Basic phospholipase A2 cPm05 from Laticauda semifasciata posed a problem of mixed chemistry. Its site interspersed aliphatic side chains and tyrosine rings with polar groups, so a binder had to cover nonpolar surface while compensating for any hydrogen bonds to water that it displaced.

Target sequence: NLVQFTYLIQCANKGSRASYHYADYGCYCGAGGSGTPVDELDRCCKVHDDCYGEAEKMGCYPKLTMYNYYCGTEGPYCNTKTDCQRYVCACDLQAAKCFARSPYNNKNYNIDTSKRCK

Starting minibinder, 79 residues: DMFDNLLQRFSRIQQLAEKYLVDGDEDALKEGRKLKKEFIKDYKSFIKKLEGSEDKRDKEALLRTLIKALVDTGLFPPQ

Co-folded model of the target and the binder:
């Protein structure tokens, strides 16, 4: 679920950046999205949004589904269960790793999406 | 800490919502709505306590995003 996603994010970046910095970034990080992603991190968020879209088409509830995960010394990983849990956890894990390797540009935090995301 | 407590309580509400959507568990939905109402009260109090804090805006933005996602399910009344 979305709370577990915040913990996967923190695990992947080893606590170097709190997960809430990704909640309102670019055109796609946070609430829905449109337009051209503004940078690499925003592209991670678009991929994640699309991944959730595919989960919803499968009949899953990606924002709600609770999955099993662990934060190990090598970073986060998923513990497989049902098809929905596995798929959604994979969406979140991919995004958390994408966030950790992407530059964070403070200028792209909290942008005016109505003007910049067309 | 209080922020982590709010996140764990929110995660419980999400679990109850899914239980209703998957299993038709009406008691889960009723409990989830009760917990959401309590969560909103404590969220507002928490945000007031963060006044002047460097990370207030970011923590508030995350919690508002989570609340919006929950309302968008159609299972919970907007505040």
């Amino acid at each position: 679920n979305l709370v577990q996603f915040t913990y996967l994010i923190q695990c992947a970046n080893k606590g170097s950046r709190a997960s809430y910095h990704y909640a309102d970034y670019g055109c796609y990080c946070g609430a829905g999205g449109s337009g051209t992603p503004v940078d690499e991190l925003d592209r991670c968020c678009k991929v994640h949004d699309d991944c959730y879209g595919e989960a919803e088409k499968m009949g899953c509830y990606p924002k709600l589904t609770m999955y099993n995960y662990y934060c190990g010394t090598e970073g986060p990983y998923c513990n497989t269960k049902t098809d929905c849990q596995r798929y959604v956890c994979a969406c979140d894990l991919q995004a958390a790793k994408c966030f950790a390797r992407s530059p964070y540009n403070n200028k792209n935090y909290n942008i005016d999406t109505s003007k910049r995301c067309k | 800490d209080m922020f982590d407590n709010l996140l764990q309580r929110f995660s419980r509400i999400q679990q109850l919502a899914e239980k209703y959507l998957v299993d038709g568990d009406e008691d889960a939905l009723k409990e989830g709505r009760k917990l959401k109402k309590e969560f909103i009260k404590d969220y507002k109090s928490f945000i007031k306590k963060l006044e002047g804090s460097e990370d207030k805006r970011d923590k508030e933005a995350l919690l508002r995003t989570l609340i919006k996602a929950l309302v968008d399910t159609g299972l919970f009344p907007p505040q």

All structures and binding effects described here were computed, and none was measured. The binder met the site with its first and third helices. Each variant was made from the parent sequence, meaning the best design up to that point, and compared with it.

After Q14M, the binder showed a predicted loss in affinity. Binder Gln14, in the first helix, had lain against target Asn1 and Leu64 and hydrogen-bonded to the backbone of target Lys63. Methionine could not supply that bond, a possible cause, although the variant could not be placed reliably.

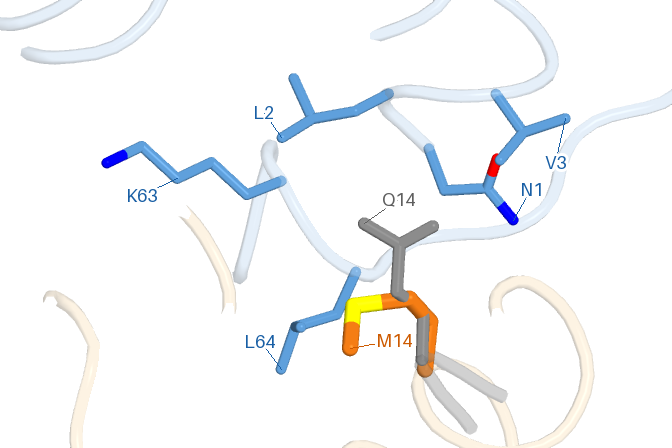
Q14M, with the old side chain in gray, the new one in orange, and target Asn1, Lys63 and Leu64 in blue. These views use one predicted model apiece and draw its polar contacts as dashes; only those that persist from model to model count as bonds in the text.

For D58I, modelled binding worsened. Binder Asp58, in the third helix, had touched target Tyr20 and hydrogen-bonded to target His21 and Tyr109. Isoleucine lacked the necessary polar atoms, but no dependable structure showed whether that was the reason.

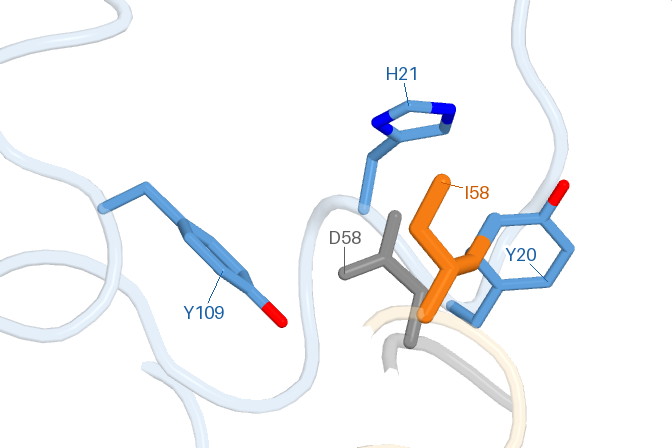
D58I beside target Tyr20, His21 and Tyr109.

Binding was evaluated for D58N+K59P, which was predicted to hurt it. Both binder positions had rested on target Tyr20, and the new arrangement was uncertain. Asparagine removed a charge and proline may have distorted the helix, effects that could not be separated.

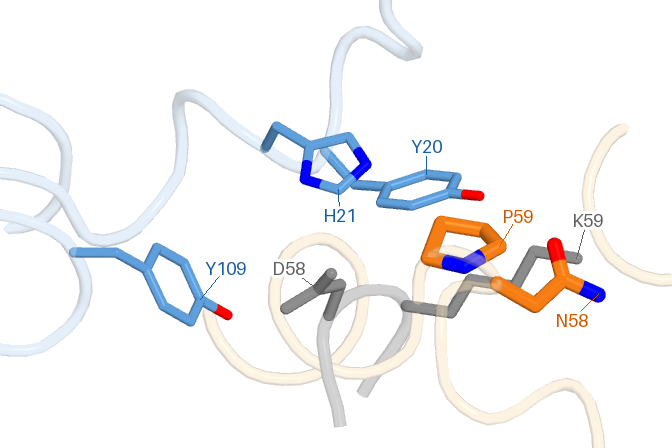
D58N+K59P, overlaid on the parent pose, near target Tyr20, His21 and Tyr109.

The D58F variant was expected to bind less tightly than the parent sequence. Phenylalanine could not preserve the aspartate's hydrogen bonds to target His21 and Tyr109, and the model was too uncertain to establish compensating contacts.

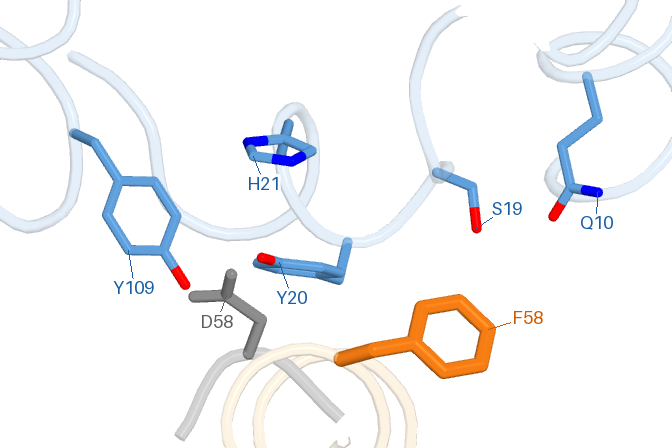
D58F among target Gln10, Ser19, Tyr20, His21 and Tyr109.

When L66F was introduced, predicted binding improved greatly. Binder Leu66, in the third helix, had reached only target Leu2, whereas phenylalanine spanned Leu2, Val3 and Thr6. The broader ring probably covered this largely nonpolar helical patch more completely. The edit was carried forward.

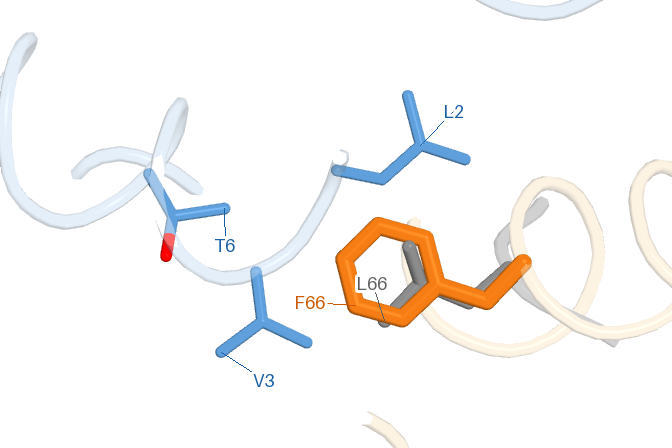
L66F facing target Leu2, Val3 and Thr6.

Q14M was examined again, and the result was a computed gain over the new parent sequence. Methionine retained target Asn1 and Leu64 and reached Leu2, giving up the Lys63 backbone bond. Binder Ala17 and Glu18 lost packing with target Leu64, as did binder Asp58 with target His21. With binder Phe66 also on target Leu2, extending the nonpolar cluster may have repaid these losses. The edit was kept.

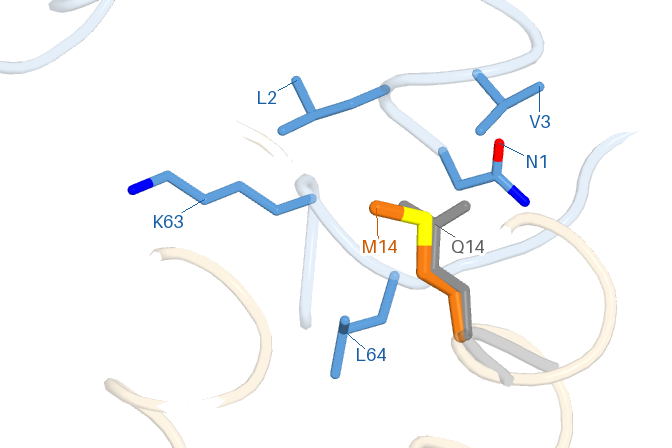
Q14M beside target Asn1, Leu2, Val3, Lys63 and Leu64.

After L7F, the binder showed a large loss in predicted affinity. Binder Leu7, in the first helix, had only grazed target Val3, Thr6 and Tyr7. No reliable complex emerged with phenylalanine, suggesting that light contact had not meant room for a ring.

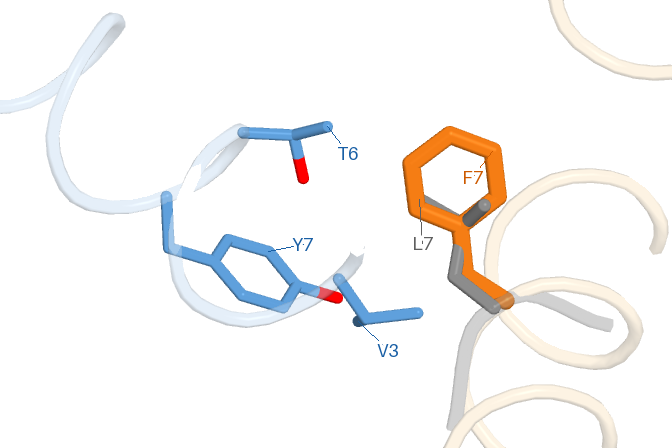
L7F near target Val3, Thr6 and Tyr7.

With F66I, modelled binding worsened sharply and the binder's placement became uncertain. The smaller, beta-branched isoleucine presumably could not match the ring's reach across target Leu2, Val3 and Thr6.

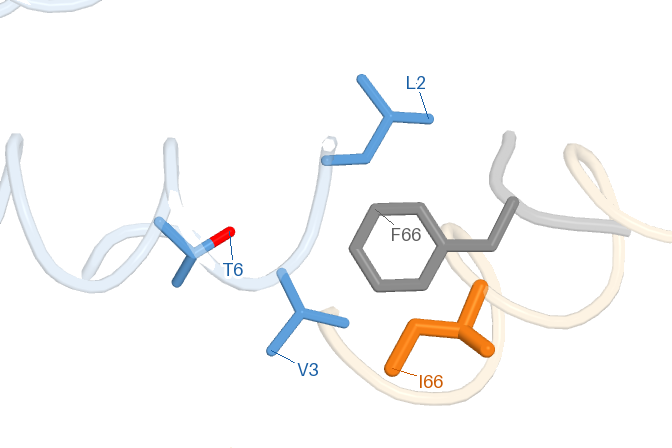
F66I opposite target Leu2, Val3 and Thr6.

Binding was evaluated for D4E+D58F, which was predicted to help. In the first helix, binder Asp4 had scarcely reached target Tyr7, while the longer glutamate packed against it and formed a hydrogen bond. Binder Phe58 surrendered the hydrogen bond to target Tyr109 but lay against Tyr20, His21 and Tyr109. Elsewhere, binder Lys68 met target Ala31, and binder Arg57 lost its hydrogen bond to target Asn110. Both edits were carried forward. Neither could be credited separately, since D58F had been tried alone only in an earlier parent sequence.

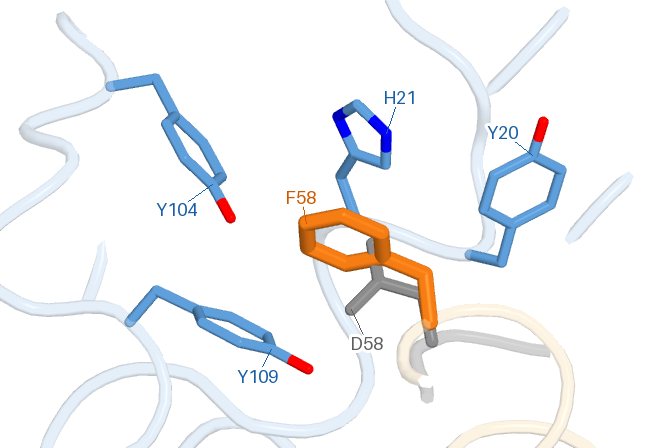
D58F among target Tyr20, His21, Tyr104 and Tyr109.

The L62M+F66K variant was expected to bind far less tightly. Binder Leu62 had sat against target Thr6, Tyr20 and Ala23, one helical turn from binder Phe66. Putting a charge beside target Leu2 and Val3 was a plausible penalty, but the structure was uncertain and methionine's share unknown.

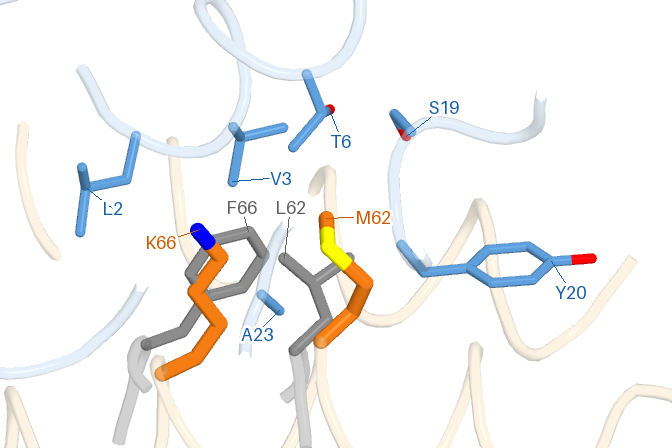
L62M+F66K, overlaid on the parent pose, near target Leu2, Val3, Thr6, Tyr20 and Ala23.

When A17L+F66K was introduced, predicted binding declined steeply, again without a trustworthy arrangement. Binder Ala17, in the first helix, had only brushed target Leu64. The lysine shared with the preceding variant was the likelier cause, though crowding by the new leucine remained possible.

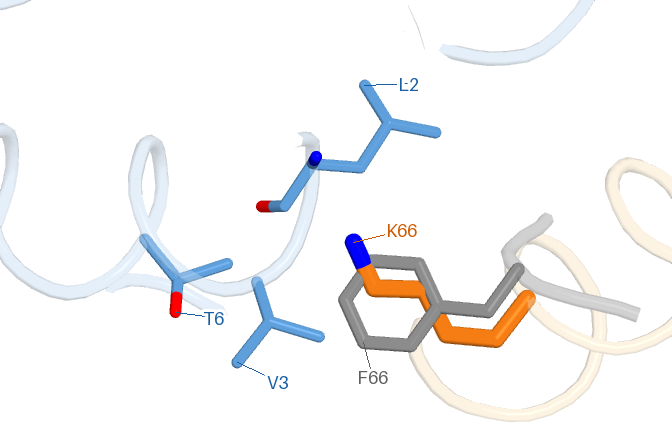
F66K, overlaid on the parent pose, beside target Leu2, Val3 and Thr6.

For R57N, the result was a large computed loss relative to the parent sequence. Binder Arg57, in the third helix, had leaned on target Tyr109. Asparagine offered neither the length nor the positive charge that suit an aromatic neighbour, though no firm model confirmed this explanation.

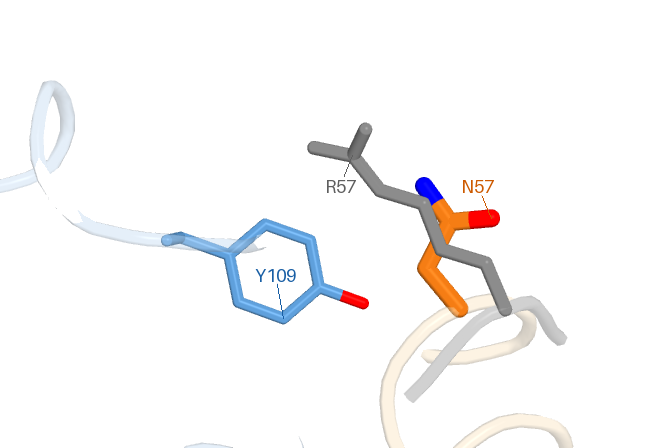
R57N, overlaid on the parent pose, next to target Tyr109.

After S11L+F66L, the binder showed a large drop in predicted affinity. Binder Ser11, in the first helix, had hydrogen-bonded to target Asn1 and touched Val3. Leucine there kept target Val3 and reached Met66 but lost the bond, while binder Leu66 fell short of target Thr6. The whole binder shifted: its Leu7 met target Val3 and its Phe10 met target Asn1 and Leu64, while its Phe3, Glu4 and Met14 lost packing with target Tyr20, Tyr7 and Asn1, respectively. Either edit could have contributed.

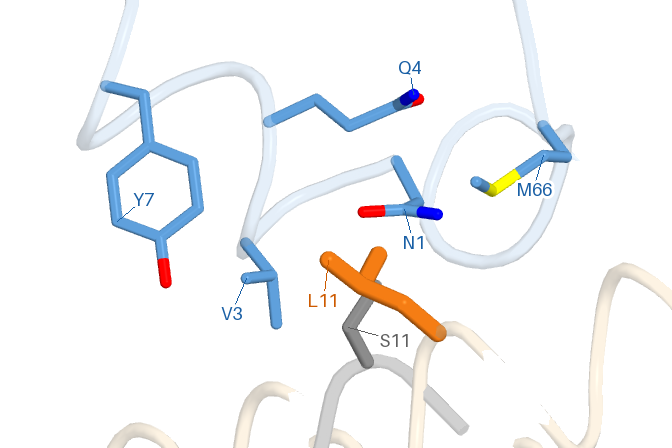
S11L among target Asn1, Val3, Gln4, Tyr7 and Met66.

With D55Q, modelled binding worsened greatly. Binder Asp55, in the third helix, had both packed against and hydrogen-bonded to target Tyr20, which glutamine hardly touched. A new contact between binder Thr73 and target Leu64 did not compensate. The short carboxylate apparently suited the tyrosine better than a longer, neutral amide.

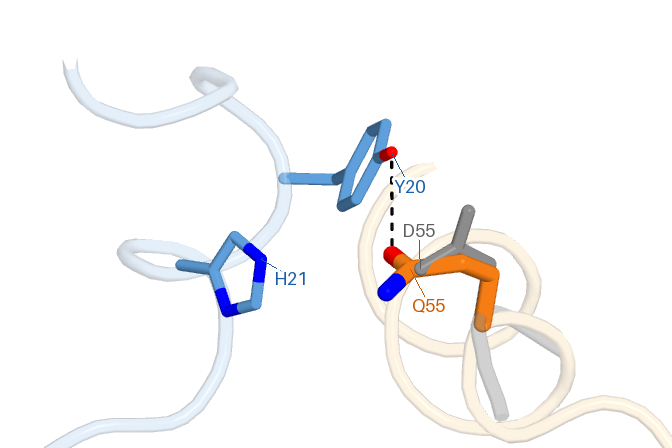
D55Q beside target Tyr20 and His21.

Binding was evaluated for F10A, which helped in the prediction. Binder Phe10, in the first helix, had pressed on target Val3, and alanine nearly abandoned that contact. Binder Met14 exchanged target Leu2 for Val3, and binder Thr73 reached target Leu64. Removing bulk may have let neighbouring side chains settle more favorably. The edit joined the parent sequence.

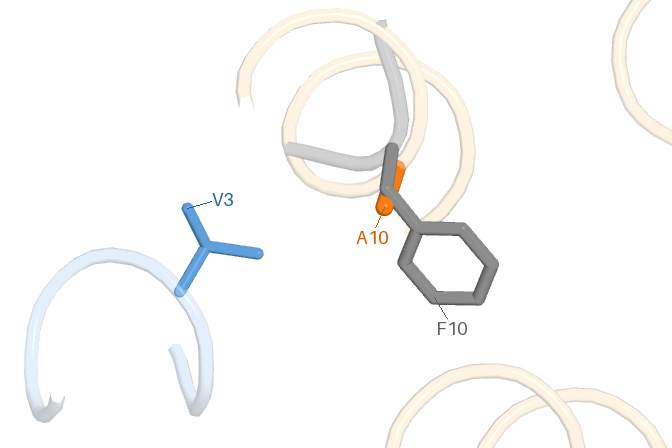
F10A next to target Val3.

The F66A variant was expected to bind much less tightly. Where the ring had covered target Leu2, Val3 and Thr6, alanine made no persistent contact, supporting the inference that this patch needed a large nonpolar partner.

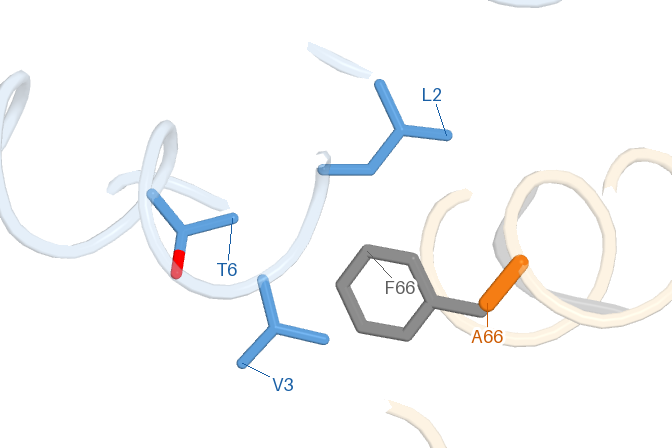
F66A opposite target Leu2, Val3 and Thr6.

When E18Q was introduced, predicted binding held about steady. Binder Glu18, in the first helix, had touched and hydrogen-bonded to target Thr65. Glutamine did likewise, adding a bond to that residue's backbone and contact with target Leu64. The charge seemed dispensable, but the extra contacts brought no evident benefit, and the edit was not retained.

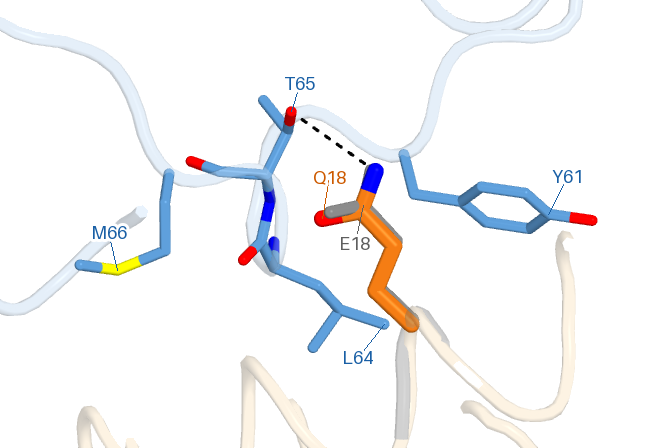
E18Q near target Tyr61, Leu64, Thr65 and Met66.

Examination of M14I+E18R gave a large computed loss. Binder Met14 had bridged target Asn1, Val3 and Leu64, and binder Glu18 had engaged target Thr65. Isoleucine's shorter, branched shape or arginine's bulk and opposite charge might have disturbed these contacts, but no reliable structure distinguished the possibilities.

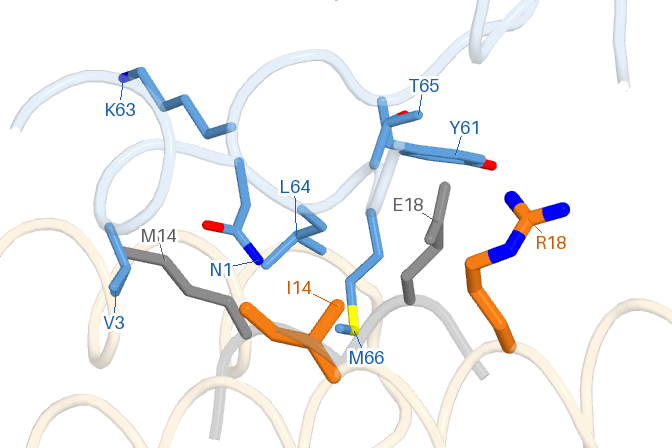
M14I+E18R among target Asn1, Val3, Leu64 and Thr65.

After F58S, the binder showed approximate parity in predicted affinity with the parent sequence, which remained unchanged. Serine kept contact with target Tyr20 and replaced the ring's packing on His21 and Tyr109 with a hydrogen bond to Tyr109. A small hydroxyl-bearing side chain thus appeared to serve about as well as an aromatic one.

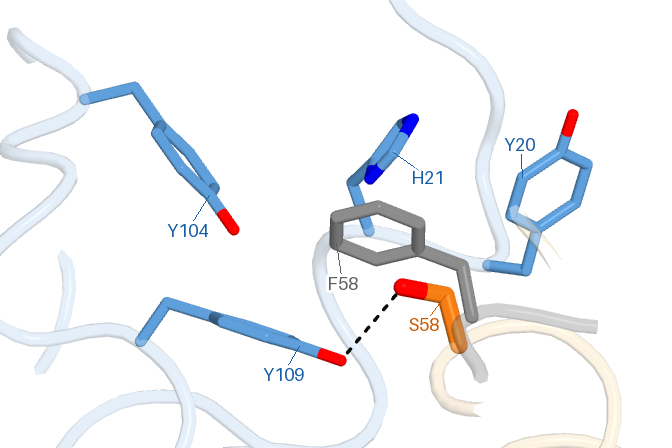
F58S among target Tyr20, His21, Tyr104 and Tyr109.

The best design overall carried D4E+F10A+Q14M+D58F+L66F. It had a confidently modelled interface and was predicted to bind far better than the start.

Final sequence: DMFENLLQRASRIMQLAEKYLVDGDEDALKEGRKLKKEFIKDYKSFIKKLEGSEDKRFKEALLRTFIKALVDTGLFPPQ

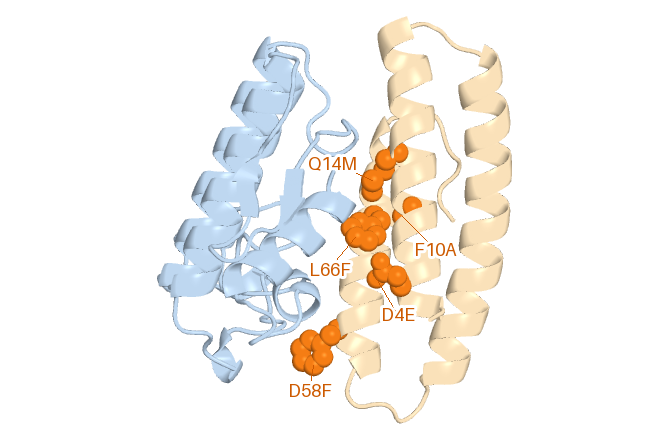
The final complex, with the target in pale blue, the binder in pale orange, and side chains that differ from the start as orange spheres.

Taken together, the predictions favored a nonpolar centre, with binder Phe66 across target Leu2, Val3 and Thr6. Once that ring was present, they also favored a flexible methionine at binder position 14 and a small alanine at position 10. Around target Tyr20 and Tyr109, they preferred binder Asp55 and Arg57 to the amides tried, while binder position 58 ultimately accepted phenylalanine or serine. Binder position 18 could meet target Thr65 with either an acid or an amide. The favored interface also included hydrogen bonds from binder Glu4 and Ser11 to target Tyr7 and Asn1, and packing by binder Leu62, although none of these positions was varied alone. The changes to avoid were smaller or charged residues at binder position 66, phenylalanine at position 7 and, less certainly, proline within the third helix.